Reshaping a minibinder for a glycerol dehydratase reactivase subunit

A phenylalanine, set among prolines and lysines in a loop near the end of the chain, is the landmark of the site considered here. The target is a glycerol dehydratase reactivase beta/small subunit family protein from Oscillospiraceae, and the binder is a helical miniprotein of 87 residues. All structures and outcomes below are predictions from a structural model, and none has been checked by experiment.

Target sequence: MRPVEQERPTIKVFVASGYGRPATLLMLLHGIEEESIPFQVLEEQKGDAVALAWEASHQSRLEVGLGLDHDKLALHFGKLEADHPLFVISARSPEEQVRAIGANAARLVKKLPFKPLERQEEVNR

Starting binder: DEDEDDEKFKFALLIFIKRREKVVEEAKKEGFSEDEIEELTNELATAFWEFYFDTEDEDFDEEELEEEVEEILEEVAEKFKKREKRR

A model of the two together, with the target as the first chain:
Amino acid sequence: MRPVEQERPTIKVFVASGYGRPATLLMLLHGIEEESIPFQVLEEQKGDAVALAWEASHQSRLEVGLGLDHDKLALHFGKLEADHPLFVISARSPEEQVRAIGANAARLVKKLPFKPLERQEEVNR
Amino acid sequence: DEDEDDEKFKFALLIFIKRREKVVEEAKKEGFSEDEIEELTNELATAFWEFYFDTEDEDFDEEELEEEVEEILEEVAEKFKKREKRR
Repeated sequence: MRPVEQERPTIKVFVASGYGRPATLLMLLHGIEEESIPFQVLEEQKGDAVALAWEASHQSRLEVGLGLDHDKLALHFGKLEADHPLFVISARSPEEQVRAIGANAARLVKKLPFKPLERQEEVNR
Repeated sequence: DEDEDDEKFKFALLIFIKRREKVVEEAKKEGFSEDEIEELTNELATAFWEFYFDTEDEDFDEEELEEEVEEILEEVAEKFKKREKRR
């Protein structure tokens, strides 16, 4: 039985309880939006970024999940083992890297090459 | 858009995970920092996906795919280690 198109497949973005970086979340979402893949944000989730990304990927019909906590941002795919996400970056990464990991979630869905997530020297700009 | 694409993707991911873990553990033994390991981990994922998308229309058998993935990840790791040792 298939539901009517009441619910599009979405990338799931799980945000840890008490998450205090709304600008970082918005930048990550801009990355997804630029690639034109729908997403859904669920807040107040229990777990760290990697665990949340894994849970999100298993709730996503697209099998792509992002997890955010105060320390890390993680991108996961539902066919990976829970402790082996595709990407992990610091929650304090430069804006371009935060945007890139969001875009990479969408690019995984579209099967497009990823934007590089290269660490620059300490952020001093 | 068939189950065949899913099986190729899944198989390629399993190979990648195993080889990336080996490369990362070797880098840890060589004394690279946690931040350097995270950077290496991401660079390996990026290189693997470029390979995967560049070859998605090819029919590698299991041994061929494993050899290609191993070569790509080792090359990236060697370049990474040389770059970081200059510090």

The phenylalanine is the target's Phe114. Each round mutates the reference, meaning the best binder so far, and compares the variant with it. The starting binder has no dependable pose on the target, so its residues have no contacts to describe.

Round 1 changes Thr46 to Tyr and Trp49 to His, both in the binder's second helix. The variant ranks worse. It still has no reliable placement, so contacts cannot explain the decline.

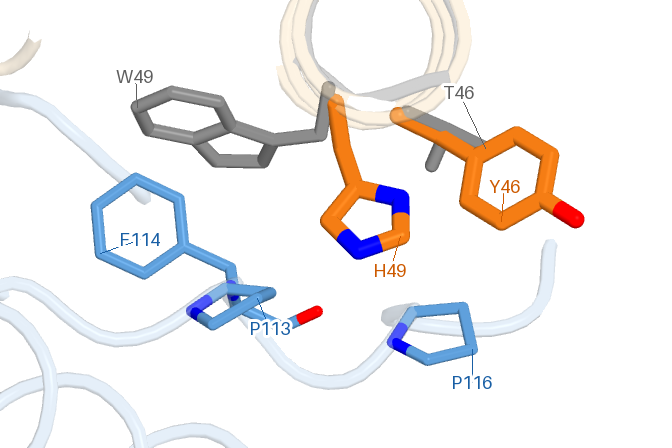
Thr46 to Tyr and Trp49 to His are overlaid near target Pro113, Phe114 and Pro116, with old side chains gray, new ones orange and target residues blue. Each close-up shows one of several predicted models, with close polar atoms joined by dashes; the text counts only contacts that most of the models share.

Round 2 mutates Glu38 to Lys in the second helix and Arg87 to Met at the binder's tail. This pair ranks worse. The pose remains uncertain and offers no explanation.

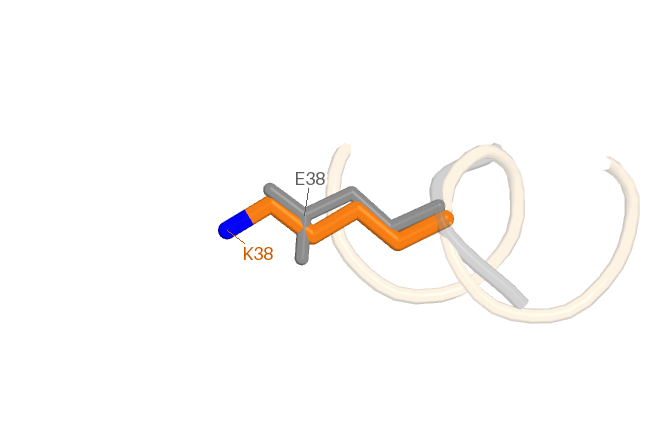
Glu38 to Lys is shown in overlay, with no target residue near enough to draw.

Round 3 tries Thr46 to Tyr alone, and the design ranks about the same. The larger ring is not enough to settle a pose. Comparison with round 1 suggests that His49 was the costly mutation there.

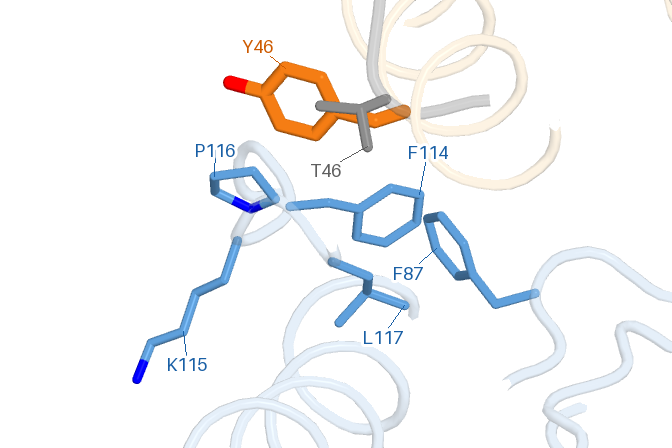
Thr46 to Tyr is shown with target Phe87 and the stretch from Phe114 to Leu117.

Round 4 changes Asp61 to Ser in a binder loop. The ranking is essentially unchanged, and with the pose still unresolved, the starting design remains the reference.

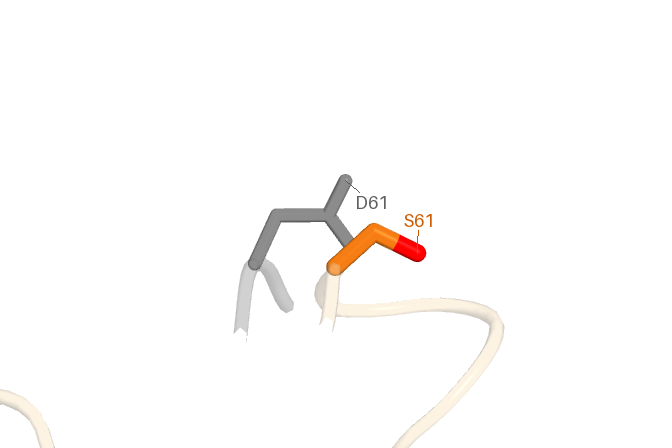
Asp61 to Ser is shown, with no target residue within drawing range.

Round 5 combines Glu38 to Leu with Thr46 to Tyr, about two helical turns apart. The variant ranks better and becomes the reference. A defined pose appears, with Leu38 against target Lys72 and Val88, and Tyr46 against target Phe114 and Pro116. Since tyrosine alone made no difference, leucine tips the balance, perhaps by completing a nonpolar face that a charged glutamate interrupted.

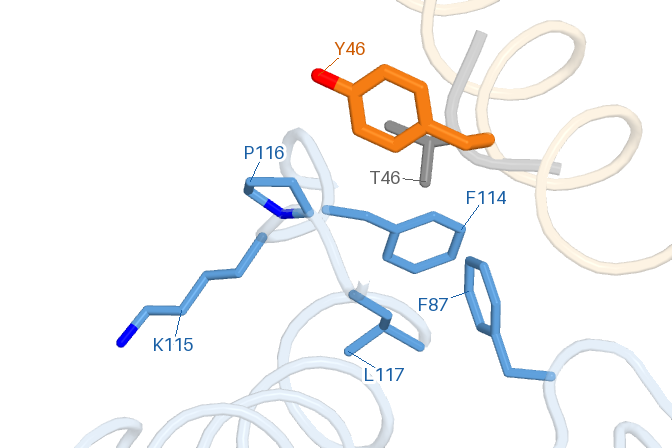
Thr46 to Tyr is drawn beside target Phe87, Phe114, Lys115, Pro116 and Leu117.

Round 6 changes Leu13 to Arg, Asn42 to Tyr and Tyr46 to Phe. Leu13, in the first helix, rests on target Phe77, Lys79 and Leu80. Asn42 touches target Phe87 and hydrogen-bonds to the backbone of Val88, while Tyr46 lies on target Phe114 and Pro116. The result ranks far worse, and the pose dissolves. A charge in a greasy contact, a bulky ring replacing a small amide, or the missing hydroxyl could each be responsible.

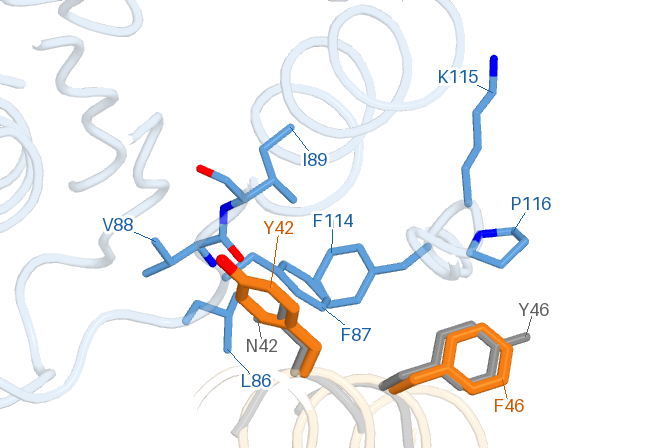
Asn42 to Tyr and Tyr46 to Phe are overlaid near target Leu86 to Ile89 and Phe114 to Pro116.

Round 7 mutates Asp6 to Met, Glu21 to Leu and Ala45 to Arg. Asp6 forms a salt bridge with target Lys111, Glu21 touches target His84 near the like-charged Glu81, and Ala45 sits against target Leu86 and Phe87. The design ranks far worse, with no trustworthy pose. Arginine seems a poor fit for the nonpolar spot that held alanine, although the other mutations may share the blame.

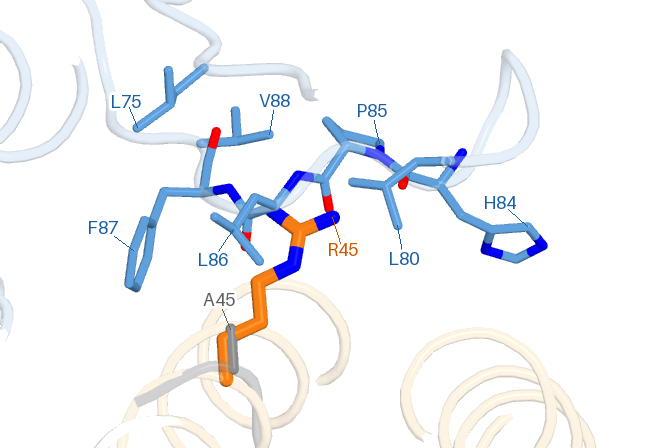
Ala45 to Arg is overlaid among target residues including Leu80, Leu86, Phe87 and Val88.

Round 8 changes Lys10 to Glu, Ala45 to Leu and Glu50 to Gln. Lys10 lies against target Lys79, Ala45 meets target Leu86 and Phe87, and Glu50 has no lasting contact. The variant ranks better, and all three mutations are carried forward. Leu45 keeps the alanine's partners and reaches target Phe114. Glu10 touches target Phe77 and Lys79, though it comes close to the negative Glu63, and Gln50 stays uninvolved. Fuller nonpolar packing and a better charge match with the lysine are both plausible reasons.

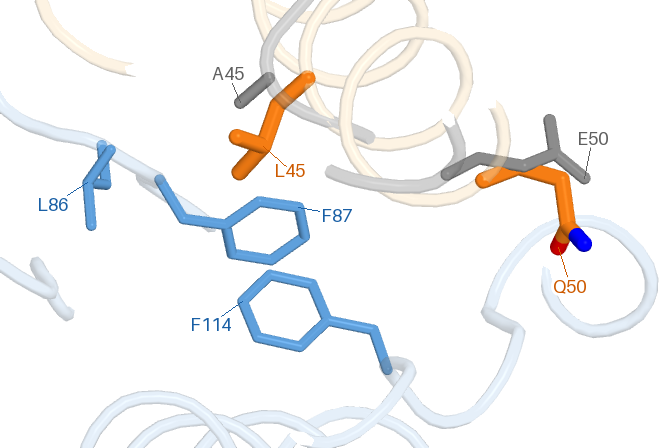
Ala45 to Leu and Glu50 to Gln are shown with target Leu86, Phe87 and Phe114.

Round 9 changes only Arg20 to His. This first-helix arginine hydrogen-bonds to the backbone of target Pro85 and Leu86. Its replacement ranks far worse and leaves the binder without a settled position. Histidine is shorter and usually uncharged, so it probably cannot reach and satisfy the same backbone oxygens.

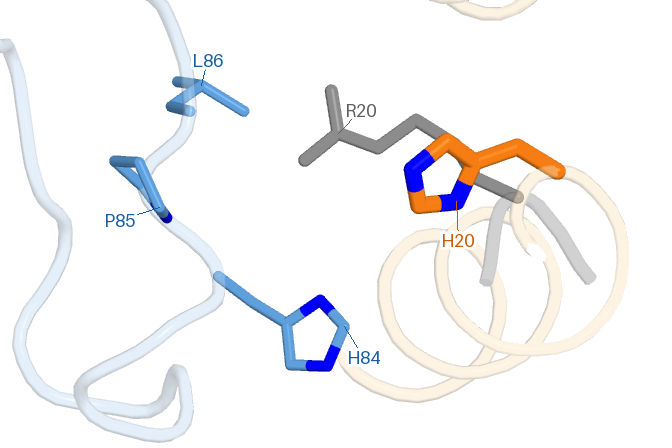
Arg20 to His is shown next to target His84, Pro85 and Leu86.

Round 10 mutates Glu39 to Ala, Tyr46 to Glu and Phe53 to Val. Glu39 is near the like-charged target Glu121. Tyr46 now covers target Phe87 and Phe114 through Leu117, with hydrogen bonds to Asn104 and the Lys115 backbone. Phe53 lies on target Lys111, Leu112 and Pro113. The combination ranks worse. None of the new side chains holds a steady contact, the pose moves, and binder Leu38, Asn42 and Leu45 lose packing. Losing both aromatic rings likely outweighs any relief of charge repulsion.

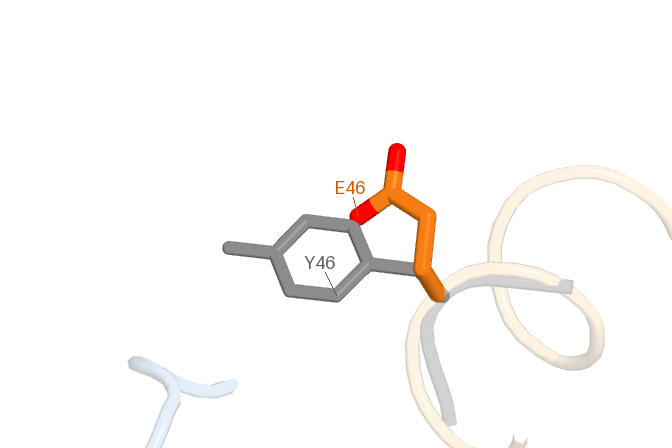
Tyr46 to Glu is shown in overlay, with no target residue close enough to include.

Round 11 changes Ile17, which touches target Leu80 and His84 from the first helix, to Asn. The design ranks better and takes over as the reference. Asn17 contacts target Leu80 and Leu86 and hydrogen-bonds to the His84 backbone. The pose also shifts: binder Leu14 reaches target Leu80 and binder Lys18 pairs with target Glu81, while some contacts of binder Arg20, Leu38 and Asn42 disappear. The gain may owe as much to this reseating as to the new hydrogen bond.

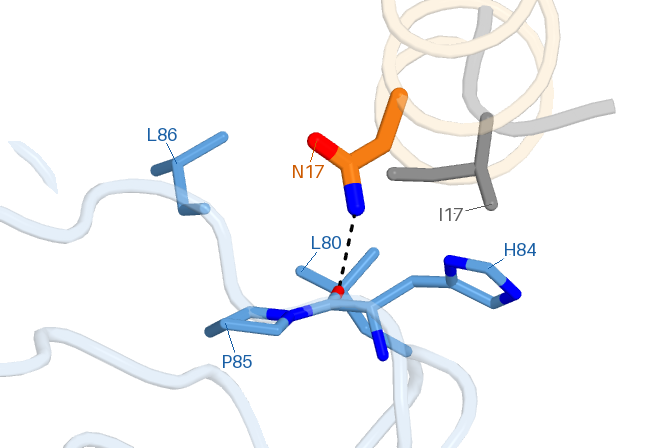
Ile17 to Asn is shown with target Leu80, His84, Pro85 and Leu86.

Round 12 changes Asp6 to Glu and Glu21 to Asp. Asp6 is paired with target Lys111, and Glu21 touches and hydrogen-bonds to target His84. Although both charges are preserved, the variant ranks far worse and cannot be placed reliably. Altered reach may be the trouble, but the two mutations cannot be separated here.

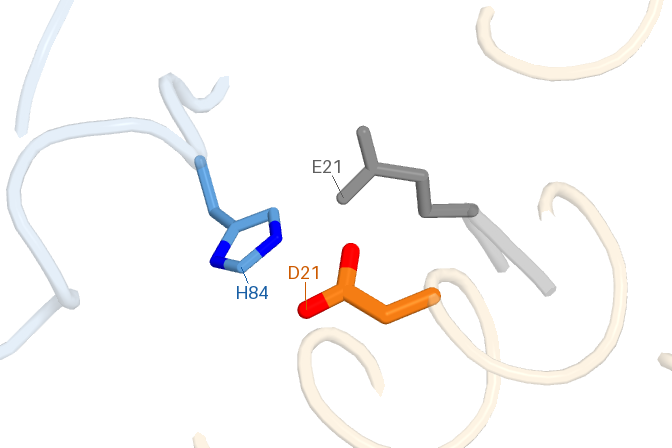
Glu21 to Asp is shown beside target His84.

Round 13 takes Asp6 to Glu, again at the salt bridge to target Lys111, along with Thr55 to Val in a loop and Val69 to Leu in the third helix, neither in regular contact. It ranks far worse. Glu6 only grazes the lysine, and the other two remain off the interface. The pose shifts, undoing the contacts that binder Leu14 and Lys18 gained in round 11. Glu6, shared with the previous round, is a suspect but has not been tested alone.

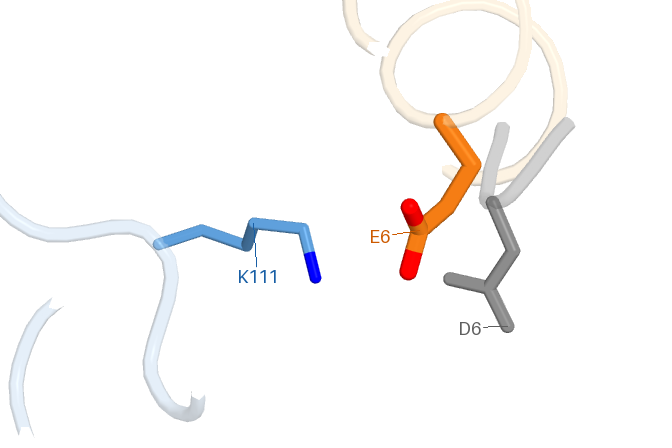
Asp6 to Glu is shown beside target Lys111.

Round 14 tests Trp49 to His by itself. The tryptophan spreads across target Lys111, Leu112, Pro113 and Phe114. The variant ranks far worse. His49 retains only Pro113 and Phe114, and binder Asp35 loses its salt bridge to target Arg119, though Glu39 gains one. In this setting, the smaller ring appears to give up packing without enough in return.

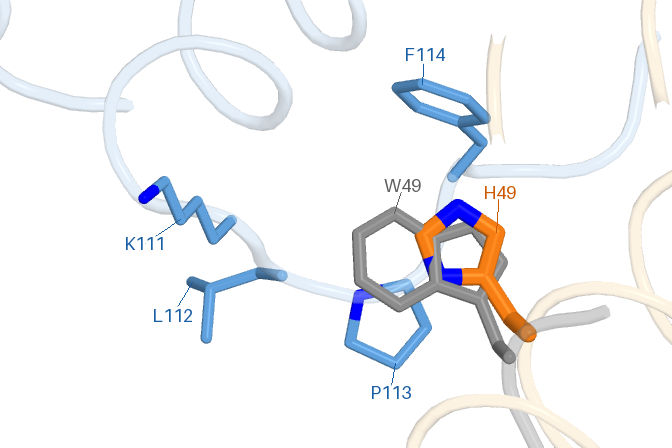
Trp49 to His is shown against target Lys111, Leu112, Pro113 and Phe114.

Round 15 mutates Asp1 to Asn, Leu14 to Gly and Glu21 to Asp. Asp1 has no stable partner, Leu14 rests on target Leu80, and Glu21 bonds to target His84. The design ranks far worse and loses its defined pose. Glycine is the likeliest cause, since it removes a nonpolar contact and tends to destabilize helices.

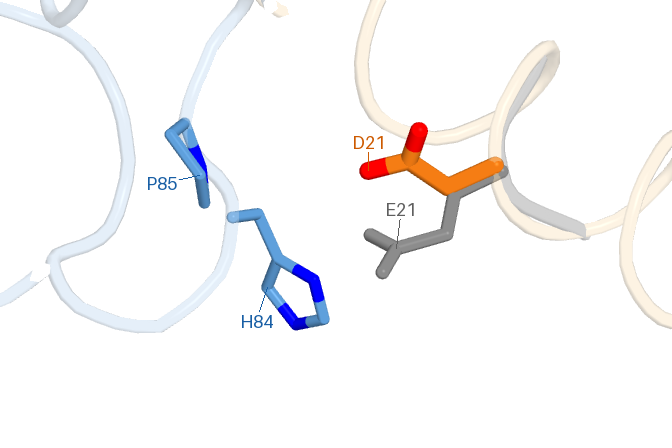
Glu21 to Asp is overlaid near target His84 and Pro85.

Round 16 combines Asp3 to Glu, Glu21 to Asp and Trp49 to His. Asp3 has no persistent contact, Glu21 bonds to target His84, and Trp49 covers target Lys111 through Phe114. This set ranks better and becomes the reference. Glu3 stays free, Asp21 keeps the hold on His84, and His49, lying on target Pro113 and Phe114, now hydrogen-bonds to the Phe114 backbone. Binder Leu13 trades target Phe77 for Leu86 and Phe114, and the Asp6 salt bridge is lost. The new backbone bond may compensate for the smaller ring, but the contacts do not explain why it forms only in this combination. A mutation's effect can depend on the rest of the sequence.

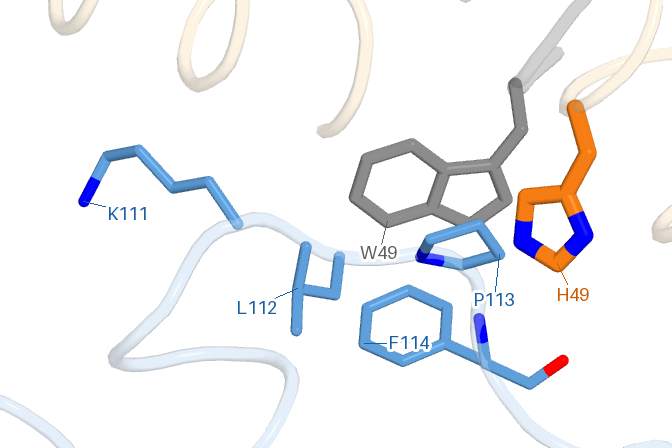
Trp49 to His is drawn with the target stretch from Lys111 to Phe114.

Round 17 changes Asp6 to Ser and Asn17 to Val. Asp6 now simply leans on target Lys111, while Asn17 touches target Leu80 and Leu86 and bonds to the His84 backbone. The pair ranks better and is kept. Ser6 hardly meets the lysine, and Val17 sits on target Leu80 and His84 without the hydrogen bond. Binder Leu14 gains target Phe77 and Lys79, and binder Phe53 gains target Lys111. Like asparagine, valine is smaller than the original isoleucine, which may let the helix seat more closely, though serine may also contribute.

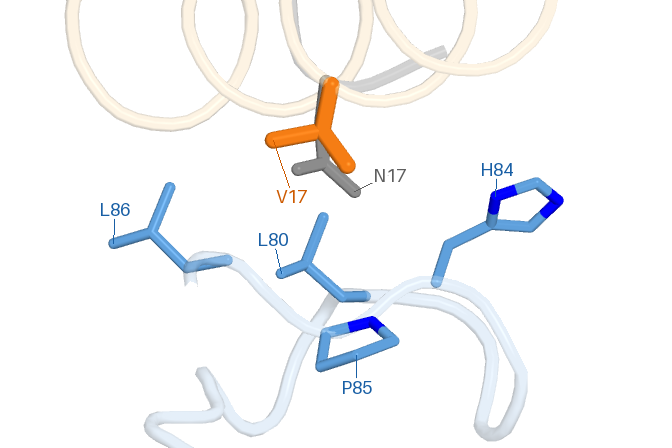
Asn17 to Val is shown with target Leu80, His84, Pro85 and Leu86.

Round 18 returns Val17, lying on target Leu80 and His84, to Asn. It also changes binder Glu36 to Asp and Glu78 to Lys, both without steady contacts. The variant ranks worse. Asn17 recovers its backbone hydrogen bond and the other two stay uninvolved, but the packing just gained by binder Leu14 and Phe53 is lost. This suggests that the wider packing seen with valine is worth more than the bond.

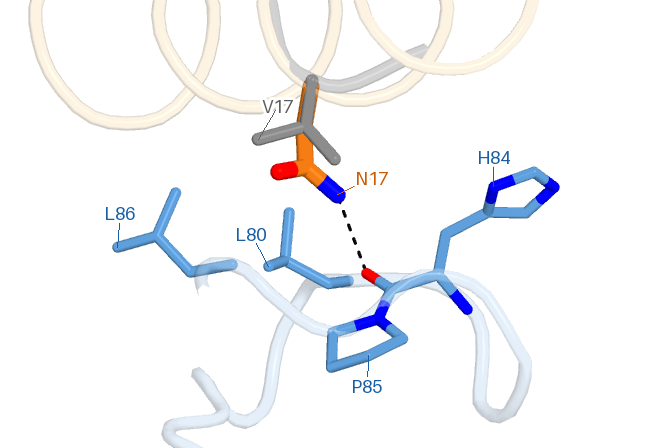
Val17 to Asn is drawn among target Leu80, His84, Pro85 and Leu86.

Round 19 mutates Ser6 to Gln and Phe53 to Met. Ser6 brushes target Lys111, and Phe53 covers target Lys111, Leu112 and Pro113. The design ranks worse. Gln6 hydrogen-bonds to the lysine, but Met53 makes only glancing contact with Pro113, and binder Glu10 loses a salt bridge to Lys111. Flexible methionine probably replaces the flat ring poorly.

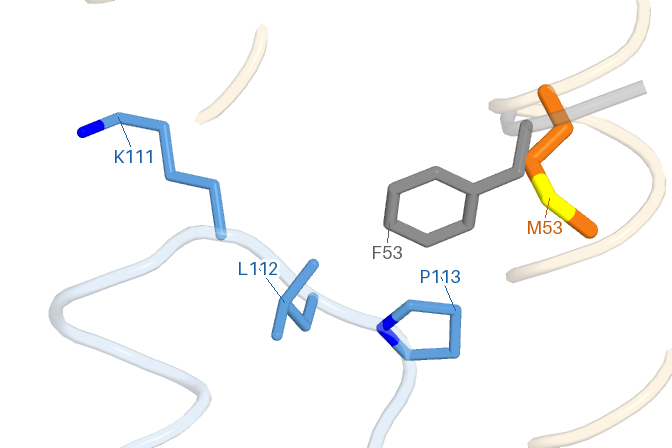
Phe53 to Met is shown with target Lys111, Leu112 and Pro113.

The best design is the one from round 17, which ranks far better than the start and has a confidently predicted interface. It carries Glu3, Ser6, Glu10, Val17, Asp21, Leu38, Leu45, Tyr46, His49 and Gln50.

Final binder: DEEEDSEKFEFALLIFVKRRDKVVEEAKKEGFSEDEILELTNELLYAFHQFYFDTEDEDFDEEELEEEVEEILEEVAEKFKKREKRR

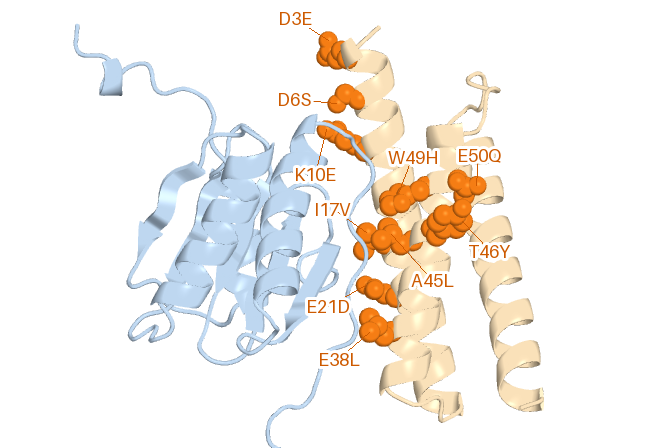
The final complex shows the target in pale blue and the binder in pale orange, with side chains that differ from the start as orange spheres.

The predictions favor a binder that lays two helices across this site. Target Phe114 is surrounded by binder Phe9, Leu13, Leu45 and His49, so these positions call for nonpolar or ring-shaped side chains, with histidine at 49 favored only in the combination where it bonds to the backbone. An aromatic ring at 53 covers target Lys111 to Pro113, while Leu38 and Asn42 hold the loop from Pro116 to Arg119. Tyr46 belongs to the pair that first gave a pose, although it is not among the final steady contacts.

On the first helix, the predictions favor leucine at 14 and a compact valine at 17 against target Leu80 and its neighbors. Polar partners complete the fit: Glu10 for target Lys79 and Lys111, Lys18 for target Glu81, an acid at 21 for target His84, and above all Arg20 for the backbone of target Pro85 and Leu86. They argue against shortening that arginine and, less firmly because these mutations came in groups, against charges at 13, 45 or 46, glutamate at 6, glycine at 14, and losing the ring at 53.